The starting design is a 76-residue minibinder set against Maturase K from Rotaria, whose sequence here may be just one domain of the protein.

Target: MCSALECLTLHWSDLELLLEHSSSPWPFVRQLNIRLKPRTNFPSASLIKQLPTNKAFPQLQYLSFSERRFSLDPPKPLATWILLCFDALVSSSSKFIILHVNRCYVTYRSFPLTSRDILLTLLTEHVRSRSDHYSSSKIVIDENEEIIIWL

Starting binder: MSLEDYELISIIAPNEEIRKIAEEQVKEGKSSLEKAVSPPSKARVNDGEELYLQKVRGKDKDGKEFEVFLLMKKKN

The predicted pose of the binder on its target:
Amino acid sequence: MCSALECLTLHWSDLELLLEHSSSPWPFVRQLNIRLKPRTNFPSASLIKQLPTNKAFPQLQYLSFSERRFSLDPPKPLATWILLCFDALVSSSSKFIILHVNRCYVTYRSFPLTSRDILLTLLTEHVRSRSDHYSSSKIVIDENEEIIIWL
Amino acid sequence: MSLEDYELISIIAPNEEIRKIAEEQVKEGKSSLEKAVSPPSKARVNDGEELYLQKVRGKDKDGKEFEVFLLMKKKN
Repeated sequence: MCSALECLTLHWSDLELLLEHSSSPWPFVRQLNIRLKPRTNFPSASLIKQLPTNKAFPQLQYLSFSERRFSLDPPKPLATWILLCFDALVSSSSKFIILHVNRCYVTYRSFPLTSRDILLTLLTEHVRSRSDHYSSSKIVIDENEEIIIWL
Repeated sequence: MSLEDYELISIIAPNEEIRKIAEEQVKEGKSSLEKAVSPPSKARVNDGEELYLQKVRGKDKDGKEFEVFLLMKKKN
């Protein structure tokens, strides 16, 4: 038994296979770091919704995505996907506290746009509109485009 | 790490147990800040403050590594 595993890091495709073939949960995993292959589709919200459940990771509090290149030109498609993930996670878990998306773009040279401010506004408006429970939440986007929704 | 140029505002951690361990290590000036994964980066936060984010690595009592983000304000 890999009984003390609290942090699991794997590619999304491997996670899909793990969920498809496993009938029992991983009760100690609290942090799940998902590596996304370039040019793959965004993980579906329906699969994301299953992650913090008794069928998968009932203790899940922290979910991160990395390695896929996310465009901020325009920022709305990324915002939409992040918010679908947020809605899915909070609808299925009261324990969930952090959604983290790690930027994959090395260069952003085509426009002098403040895409971070637009993304921050889109995320903030949605999270704030969902419930007064999230009035103290923090949404952080740094200059390296680490994107964190912290409840 | 002493955080001489920055005031710690919050610690973003994967769970409450790790957050408490990291908080104690920052108070004691210990190891997790000595293992900064990256330099502080300027961050935009939804409450309007301009803050700094830094990923740091530390070890718990059993020697297991963890990573957290420090959310900090630059001292005047």

The binder's second strand, S41 to V45, runs alongside a target strand. Backbone hydrogen bonds join binder K42, R44 and the following loop residue N46 to target E143, I141 and I139, respectively. Binder L53, F69 and L71 lie over the neighbouring target sheet, while S10 and I12 meet target W150.

All structures and binding outcomes here come from computer models of the complex, not from measurement. Each variant is built on, and compared with, the best design so far, called the reference. Mutations are always in the binder.

Q: What happens with K42A/R44H/F69M, in the second and fourth strands?

A: The variant is predicted to bind far worse. In the reference, K42 and R44 pair with the target backbone, R44 forms a salt bridge with target D117, and F69 rests against target H100, E146 and I148. Histidine is shorter than arginine and usually uncharged, and methionine lacks a ring. Either could matter, but the variant cannot be placed reliably, so its contacts are unknown.

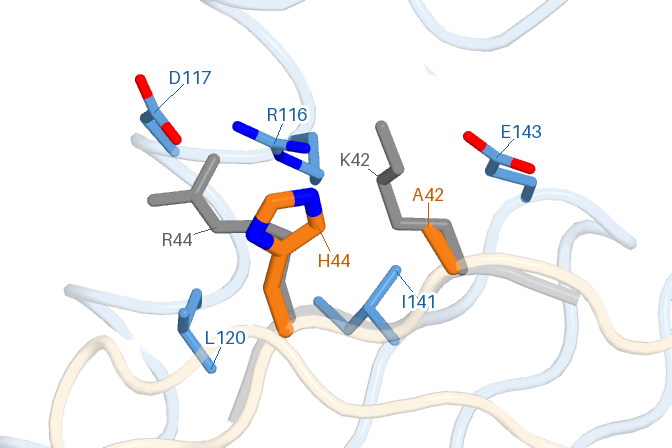
R44H and K42A near target D117, I141 and E143, with old side chains in gray, new ones in orange and target residues in blue. Only one of the repeated predictions is pictured each time, with dashes for its possible hydrogen bonds; the text counts only contacts that most of the models share.

Q: How does S41K/A43I/V45M, all in the second strand, fare?

A: It underperforms badly in silico. S41 hydrogen-bonds to target D142, A43 touches the same residue, and V45 meets target V140. All three replacements are larger and may crowd the paired strands, though the model offers no dependable arrangement to confirm this.

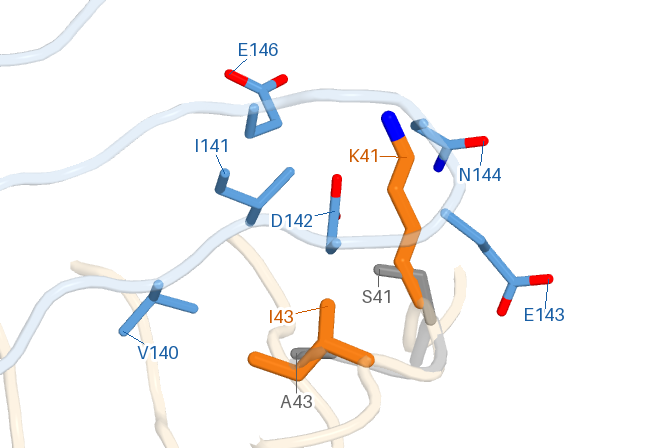
S41K and A43I, overlaid on the reference pose, near target V140, D142 and E143.

Q: And A43D alone?

A: It is predicted to be deleterious. The new position of the binder is uncertain, but A43 sits against target D142, so an aspartate would probably bring two negative charges together.

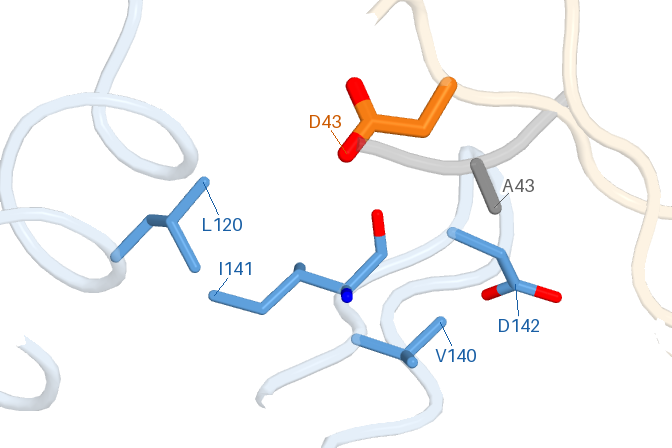
A43D, overlaid on the reference pose, beside target V140, I141 and D142.

Q: What does F69L do in the fourth strand?

A: It is far inferior by the score, and the modelled complex becomes unreliable. Leucine is still hydrophobic, so that property is evidently not enough. The broad phenylalanine ring probably spans target H100, E146 and I148 in a way leucine cannot.

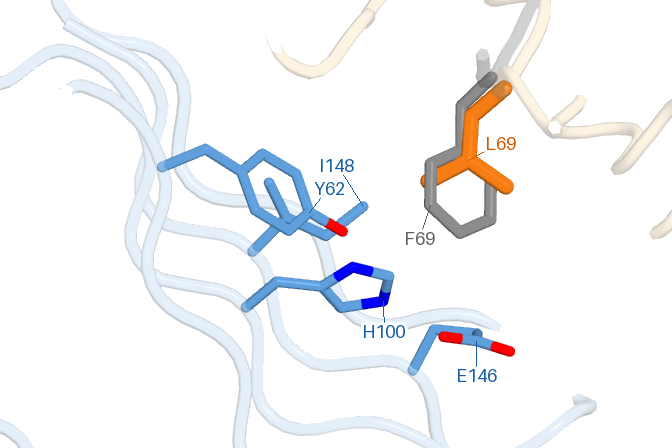
F69L near target Y62, H100, E146 and I148.

Q: What about K42R/N46F/L71M?

A: Predicted binding is much worse, with no trustworthy placement. K42R keeps its charge, and L71M stays hydrophobic at a site facing target K138 and V140. N46F is the sharpest change, putting a ring where asparagine hydrogen-bonds to the backbone of target S137 and I139. That makes it a suspect, although it is not tested alone.

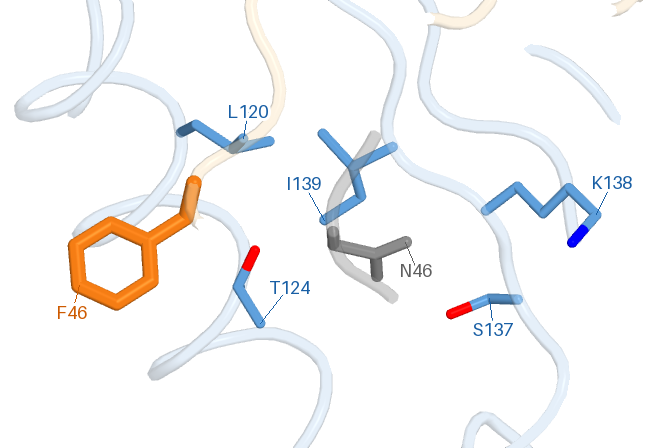
N46F, overlaid on the reference pose, among target T124, S137, K138 and I139.

Q: How does I11G/E17A/L53A, spread over two strands and a helix, compare?

A: It underperforms by a wide margin in silico, and its contacts cannot be trusted. I11 only grazes target W150 and E17 has no consistent partner, but L53 covers target V140, D142, E146 and I148. Alanine could leave a hollow there, and glycine could also loosen the first strand.

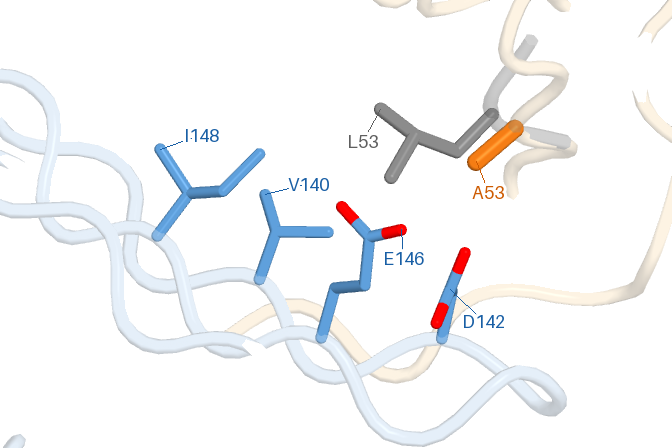
L53A facing target V140, D142, E146 and I148.

Q: What comes of S10E/R44K/M72Q, in the first, second and fourth strands?

A: The variant is predicted to bind better and becomes the reference. Where S10 simply touched target W150, E10 also hydrogen-bonds to it and forms a salt bridge with target K138. K44 keeps the bridge to target D117 and the backbone bond to target I141, while position 72 stays out of the interface. Elsewhere, binder D47 gains a bridge to target R128 and binder I12 loses touch with target I98. This comparison cannot assign the gain to any one mutation.

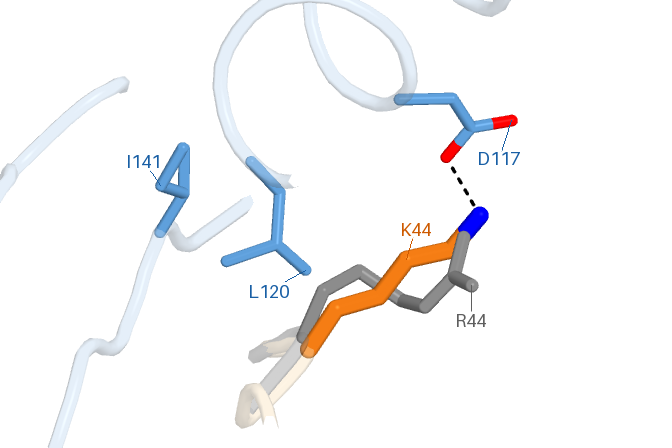
R44K beside target D117, L120 and I141.

Q: What is the effect of N15Y, in the loop after the first strand?

A: It is superior by the score and is carried forward. Asparagine only brushed target R30 and Q61, whereas tyrosine settles against R30. An aromatic ring suits arginine's long chain and flat charged tip, which plausibly explains the gain.

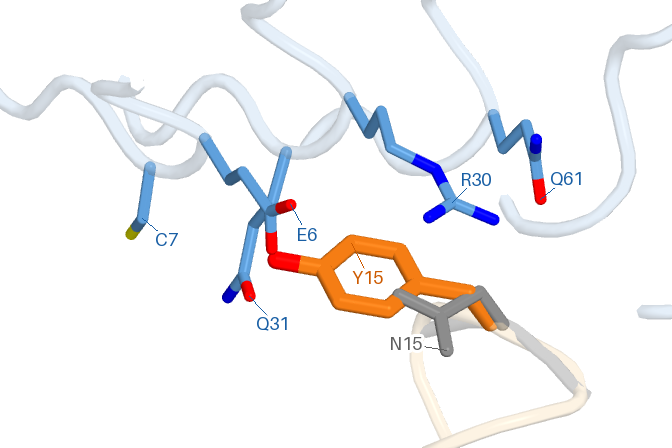
N15Y near target E6, R30, Q31 and Q61.

Q: And N46S, just past the second strand?

A: It is predicted to be neutral, so the reference keeps N46. Serine retains the contacts with target T124 and I139, including the backbone pairing. It gives up touching target K138 but adds hydrogen bonds to target R128 and the I139 backbone, an apparently even trade.

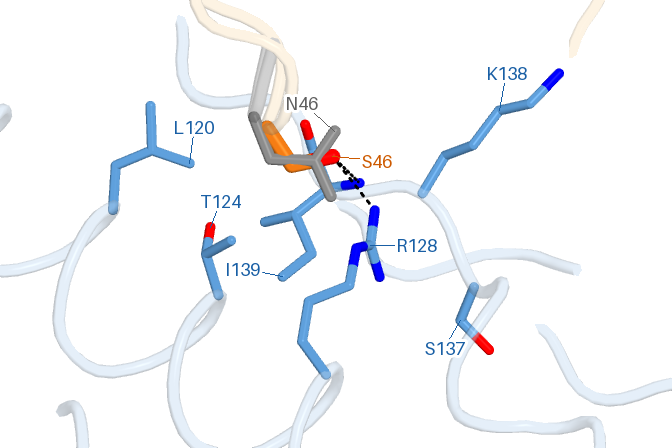
N46S among target T124, R128, K138 and I139.

Q: How does Y15I/A43S/L71A do?

A: It is predicted to be strongly deleterious. It removes the ring from target R30, adds a hydroxyl beside target D142, and shortens L71, which in this reference leans on target W150. Lost contact area is a reasonable guess, but the complex is too uncertain to show it.

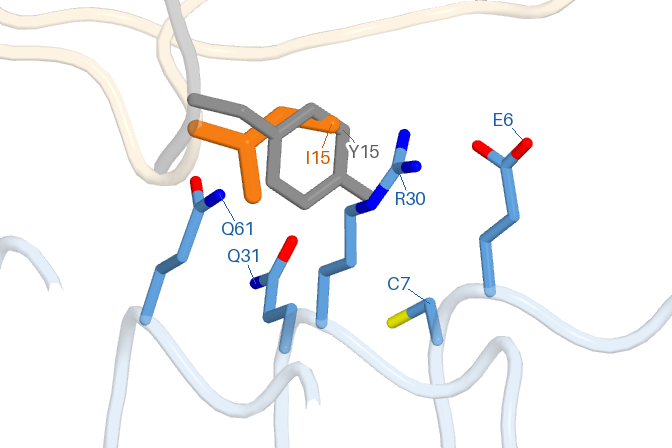
Y15I near target E6, R30, Q31 and Q61.

Q: What follows from E17W/S41I/F69A?

A: This variant is far inferior by the score and has no convincing docked structure. E17 now forms a salt bridge with target R30, and S41 hydrogen-bonds to target D142; neither replacement can do the same. F69A also removes the ring that even leucine failed to replace, which might be damaging enough by itself.

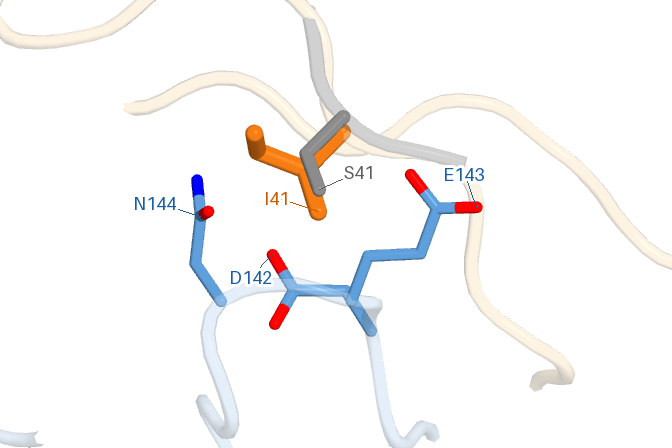
S41I, overlaid on the reference pose, near target D142, E143 and N144.

Q: What if K44R restores the original arginine?

A: It underperforms in silico. Both side chains bridge to target D117, and the backbone bond to target I141 persists. Most differences lie elsewhere: binder E10 loses its salt bridge to target K138 and its hydrogen bond to target W150, and binder L71 shifts from W150 to target V140. A small repositioning of the binder may be responsible.

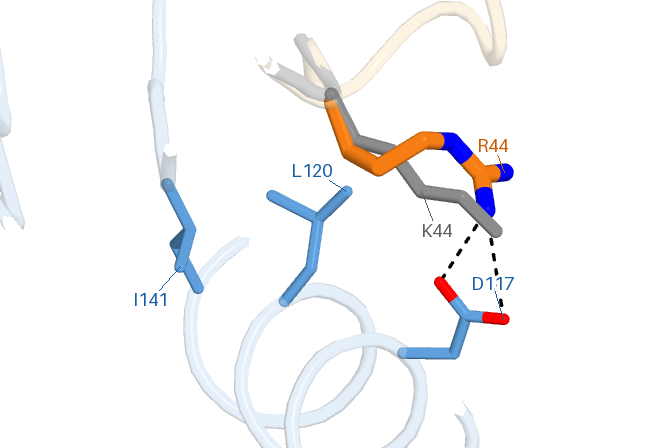
K44R next to target D117, L120 and I141.

Q: And K44R/N46S/E49S, which includes a third-strand position?

A: The combination outperforms the reference in silico and replaces it. R44 holds target D117 and I141. S46 stops touching target K138, but adds a hydrogen bond to the target I139 backbone and another from its own backbone to target R128. Position 49 makes no lasting contact before or after.

Separately, K44R is unfavorable and N46S neutral, so either E49S helps indirectly or the mutations depend on one another. The contacts do not settle which.

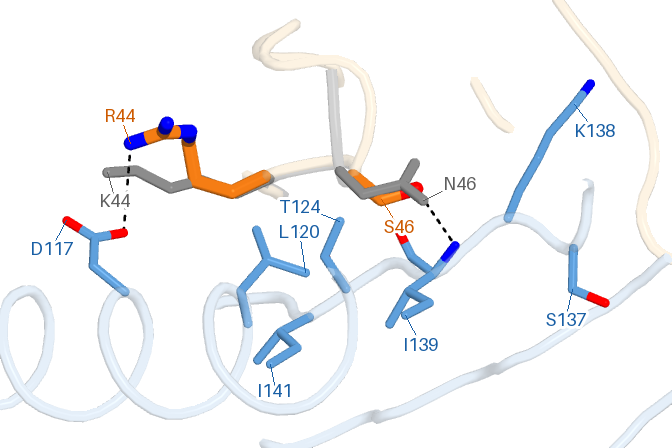
N46S and K44R with target D117, T124, I139 and I141.

Q: How does E10V/S41Q/R44V, in the first two strands, compare?

A: It is predicted to bind much worse. V10 still touches target W150 but makes neither of glutamate's polar links. Q41 lies against target D142 and N144 without serine's hydrogen bond. V44 keeps the backbone pairing and meets target L120 and I141, but cannot bridge to target D117. New links from binder Y15 to target E6 and binder K55 to target E146 evidently do not compensate.

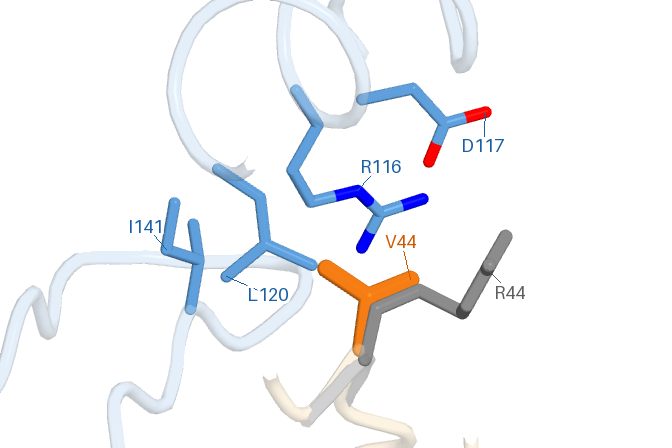
R44V near target D117, L120 and I141.

Q: What does L53E do in the third strand?

A: The mutation is predicted to be severely deleterious. Leucine's contacts with target V140, D142, E146 and I148 give way to a negative charge close to D142. Binder S41 also loses its hydrogen bond to D142, and binder F69 loses contact with target E146. Despite a new bridge from binder K55 to E146, repulsion and lost nonpolar cover probably dominate.

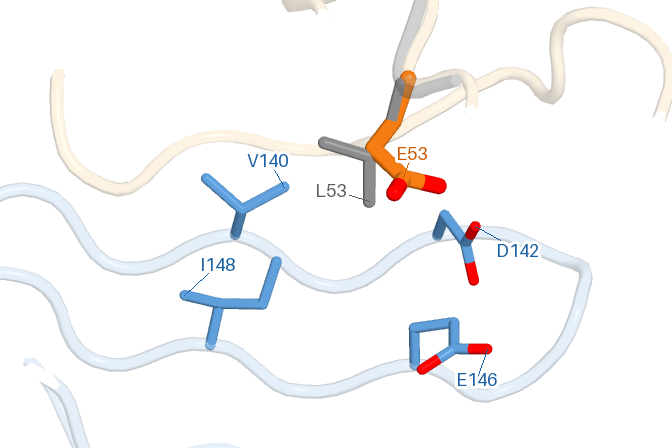
L53E facing target V140, D142, E146 and I148.

Q: What about P39L/S46L/L71A?

A: By the score it is far inferior, and where it sits is unclear. P39 is outside the interface but may shape the loop entering the second strand. Leucine at 46 lacks the hydroxyl that can bond to the target I139 backbone, and alanine at 71 may fall short of target W150. These effects cannot be separated.

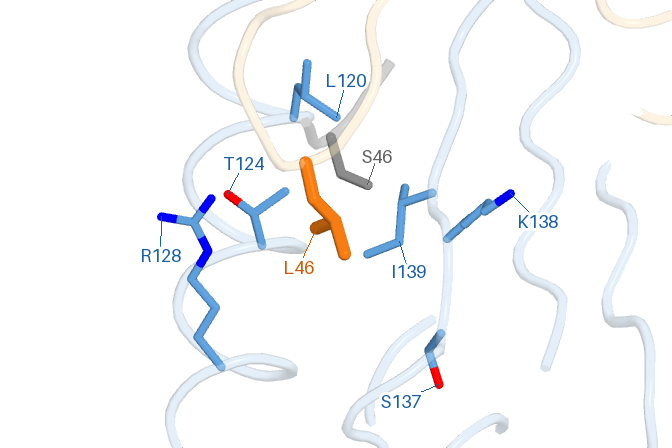
S46L among target T124, R128, K138 and I139.

Q: How does E10W/P39A/F69L fare?

A: It underperforms heavily in silico. W10 touches target W150 but loses the hydrogen bond to it and the bridge to target K138. Position 39 remains clear of the target. L69 reaches only target I148, giving up H100 and E146, and binder L71 loses target W150. The shrunken contact at 69 fits the poor result of F69L alone, though W10 may contribute.

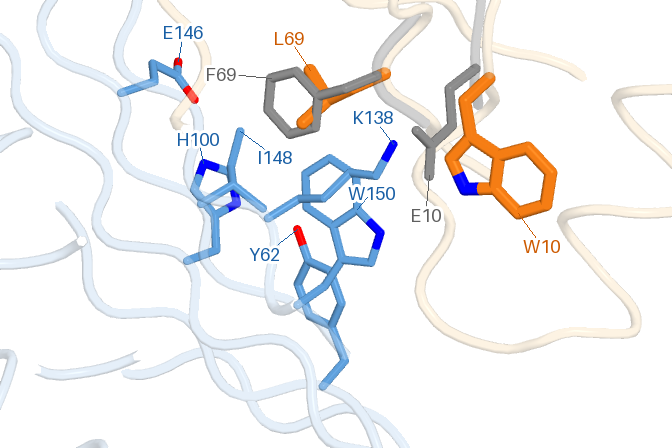
F69L and E10W near target H100, K138, E146, I148 and W150.

Q: And E10I/S41H/S46I?

A: Predicted binding is again far worse, without a reliable model of the contacts. The replaced side chains all make polar links, with target K138 and W150, D142, and I139, respectively. Like phenylalanine and leucine before it, isoleucine may be too bulky and nonpolar for position 46, but all three come with other mutations.

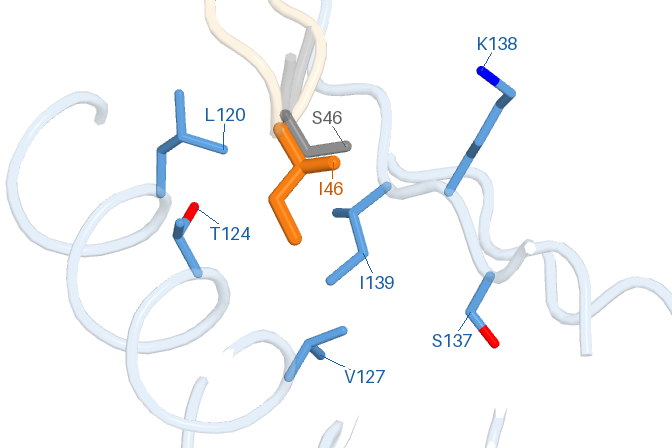
S46I near target T124, S137, K138 and I139.

Q: What happens when E10S restores the original serine?

A: The change is predicted to be neutral, and the reference keeps E10. Serine loses the bridge to target K138 and all sustained contact with target W150, yet little changes overall. Exposed polar links may gain little over bonding to water. This cautions against blaming earlier losses on those links alone.

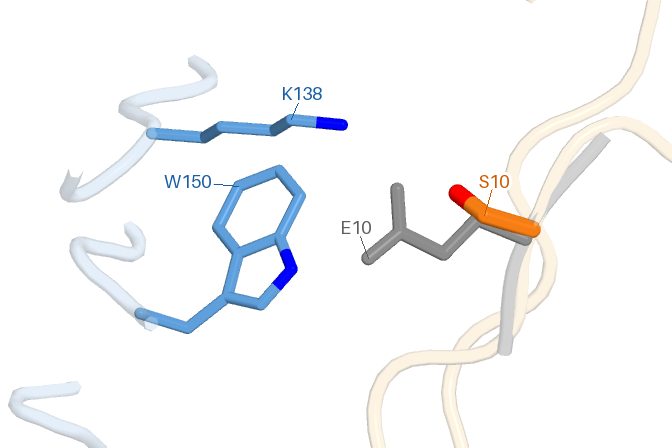
E10S beside target K138 and W150.

The best design overall is S10E/N15Y/N46S/E49S/M72Q, with arginine back at 44. It is predicted to bind far better than the start, and its interface is modelled with confidence.

Final binder: MSLEDYELIEIIAPYEEIRKIAEEQVKEGKSSLEKAVSPPSKARVSDGSELYLQKVRGKDKDGKEFEVFLLQKKKN

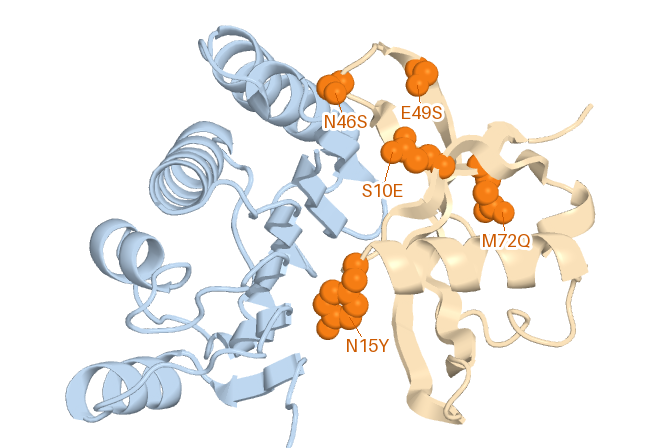
The whole final complex, with the target in pale blue, the binder in pale orange and side chains that differ from the start as orange spheres.

The predictions favor a binder that pairs its backbone at 42, 44 and 46 with target E143, I141 and I139, and covers the adjoining sheet with well-fitted hydrophobic side chains. The clearest preferences are phenylalanine at 69, over target H100, E146 and I148, and leucine at 53, over target V140 and I148. Tyrosine at 15, against target R30, is the one mutation predicted to help on its own.

Along the paired strand, the favored designs keep small residues at 41 and 43, a positive charge at 44 for target D117, and serine or asparagine at 46. Whether lysine or arginine does better at 44 depends on the surrounding sequence. I12 and L71 cover target W150, though neither is tested alone, and position 10 accepts glutamate or serine.

The predictions argue most directly against acidic residues at 43 or 53, next to target D142, and against trading the ring at 69 for leucine. Bulky residues at 41 or 46 and a shortened side chain at 71 also look unfavorable, although that evidence comes only from combined mutations.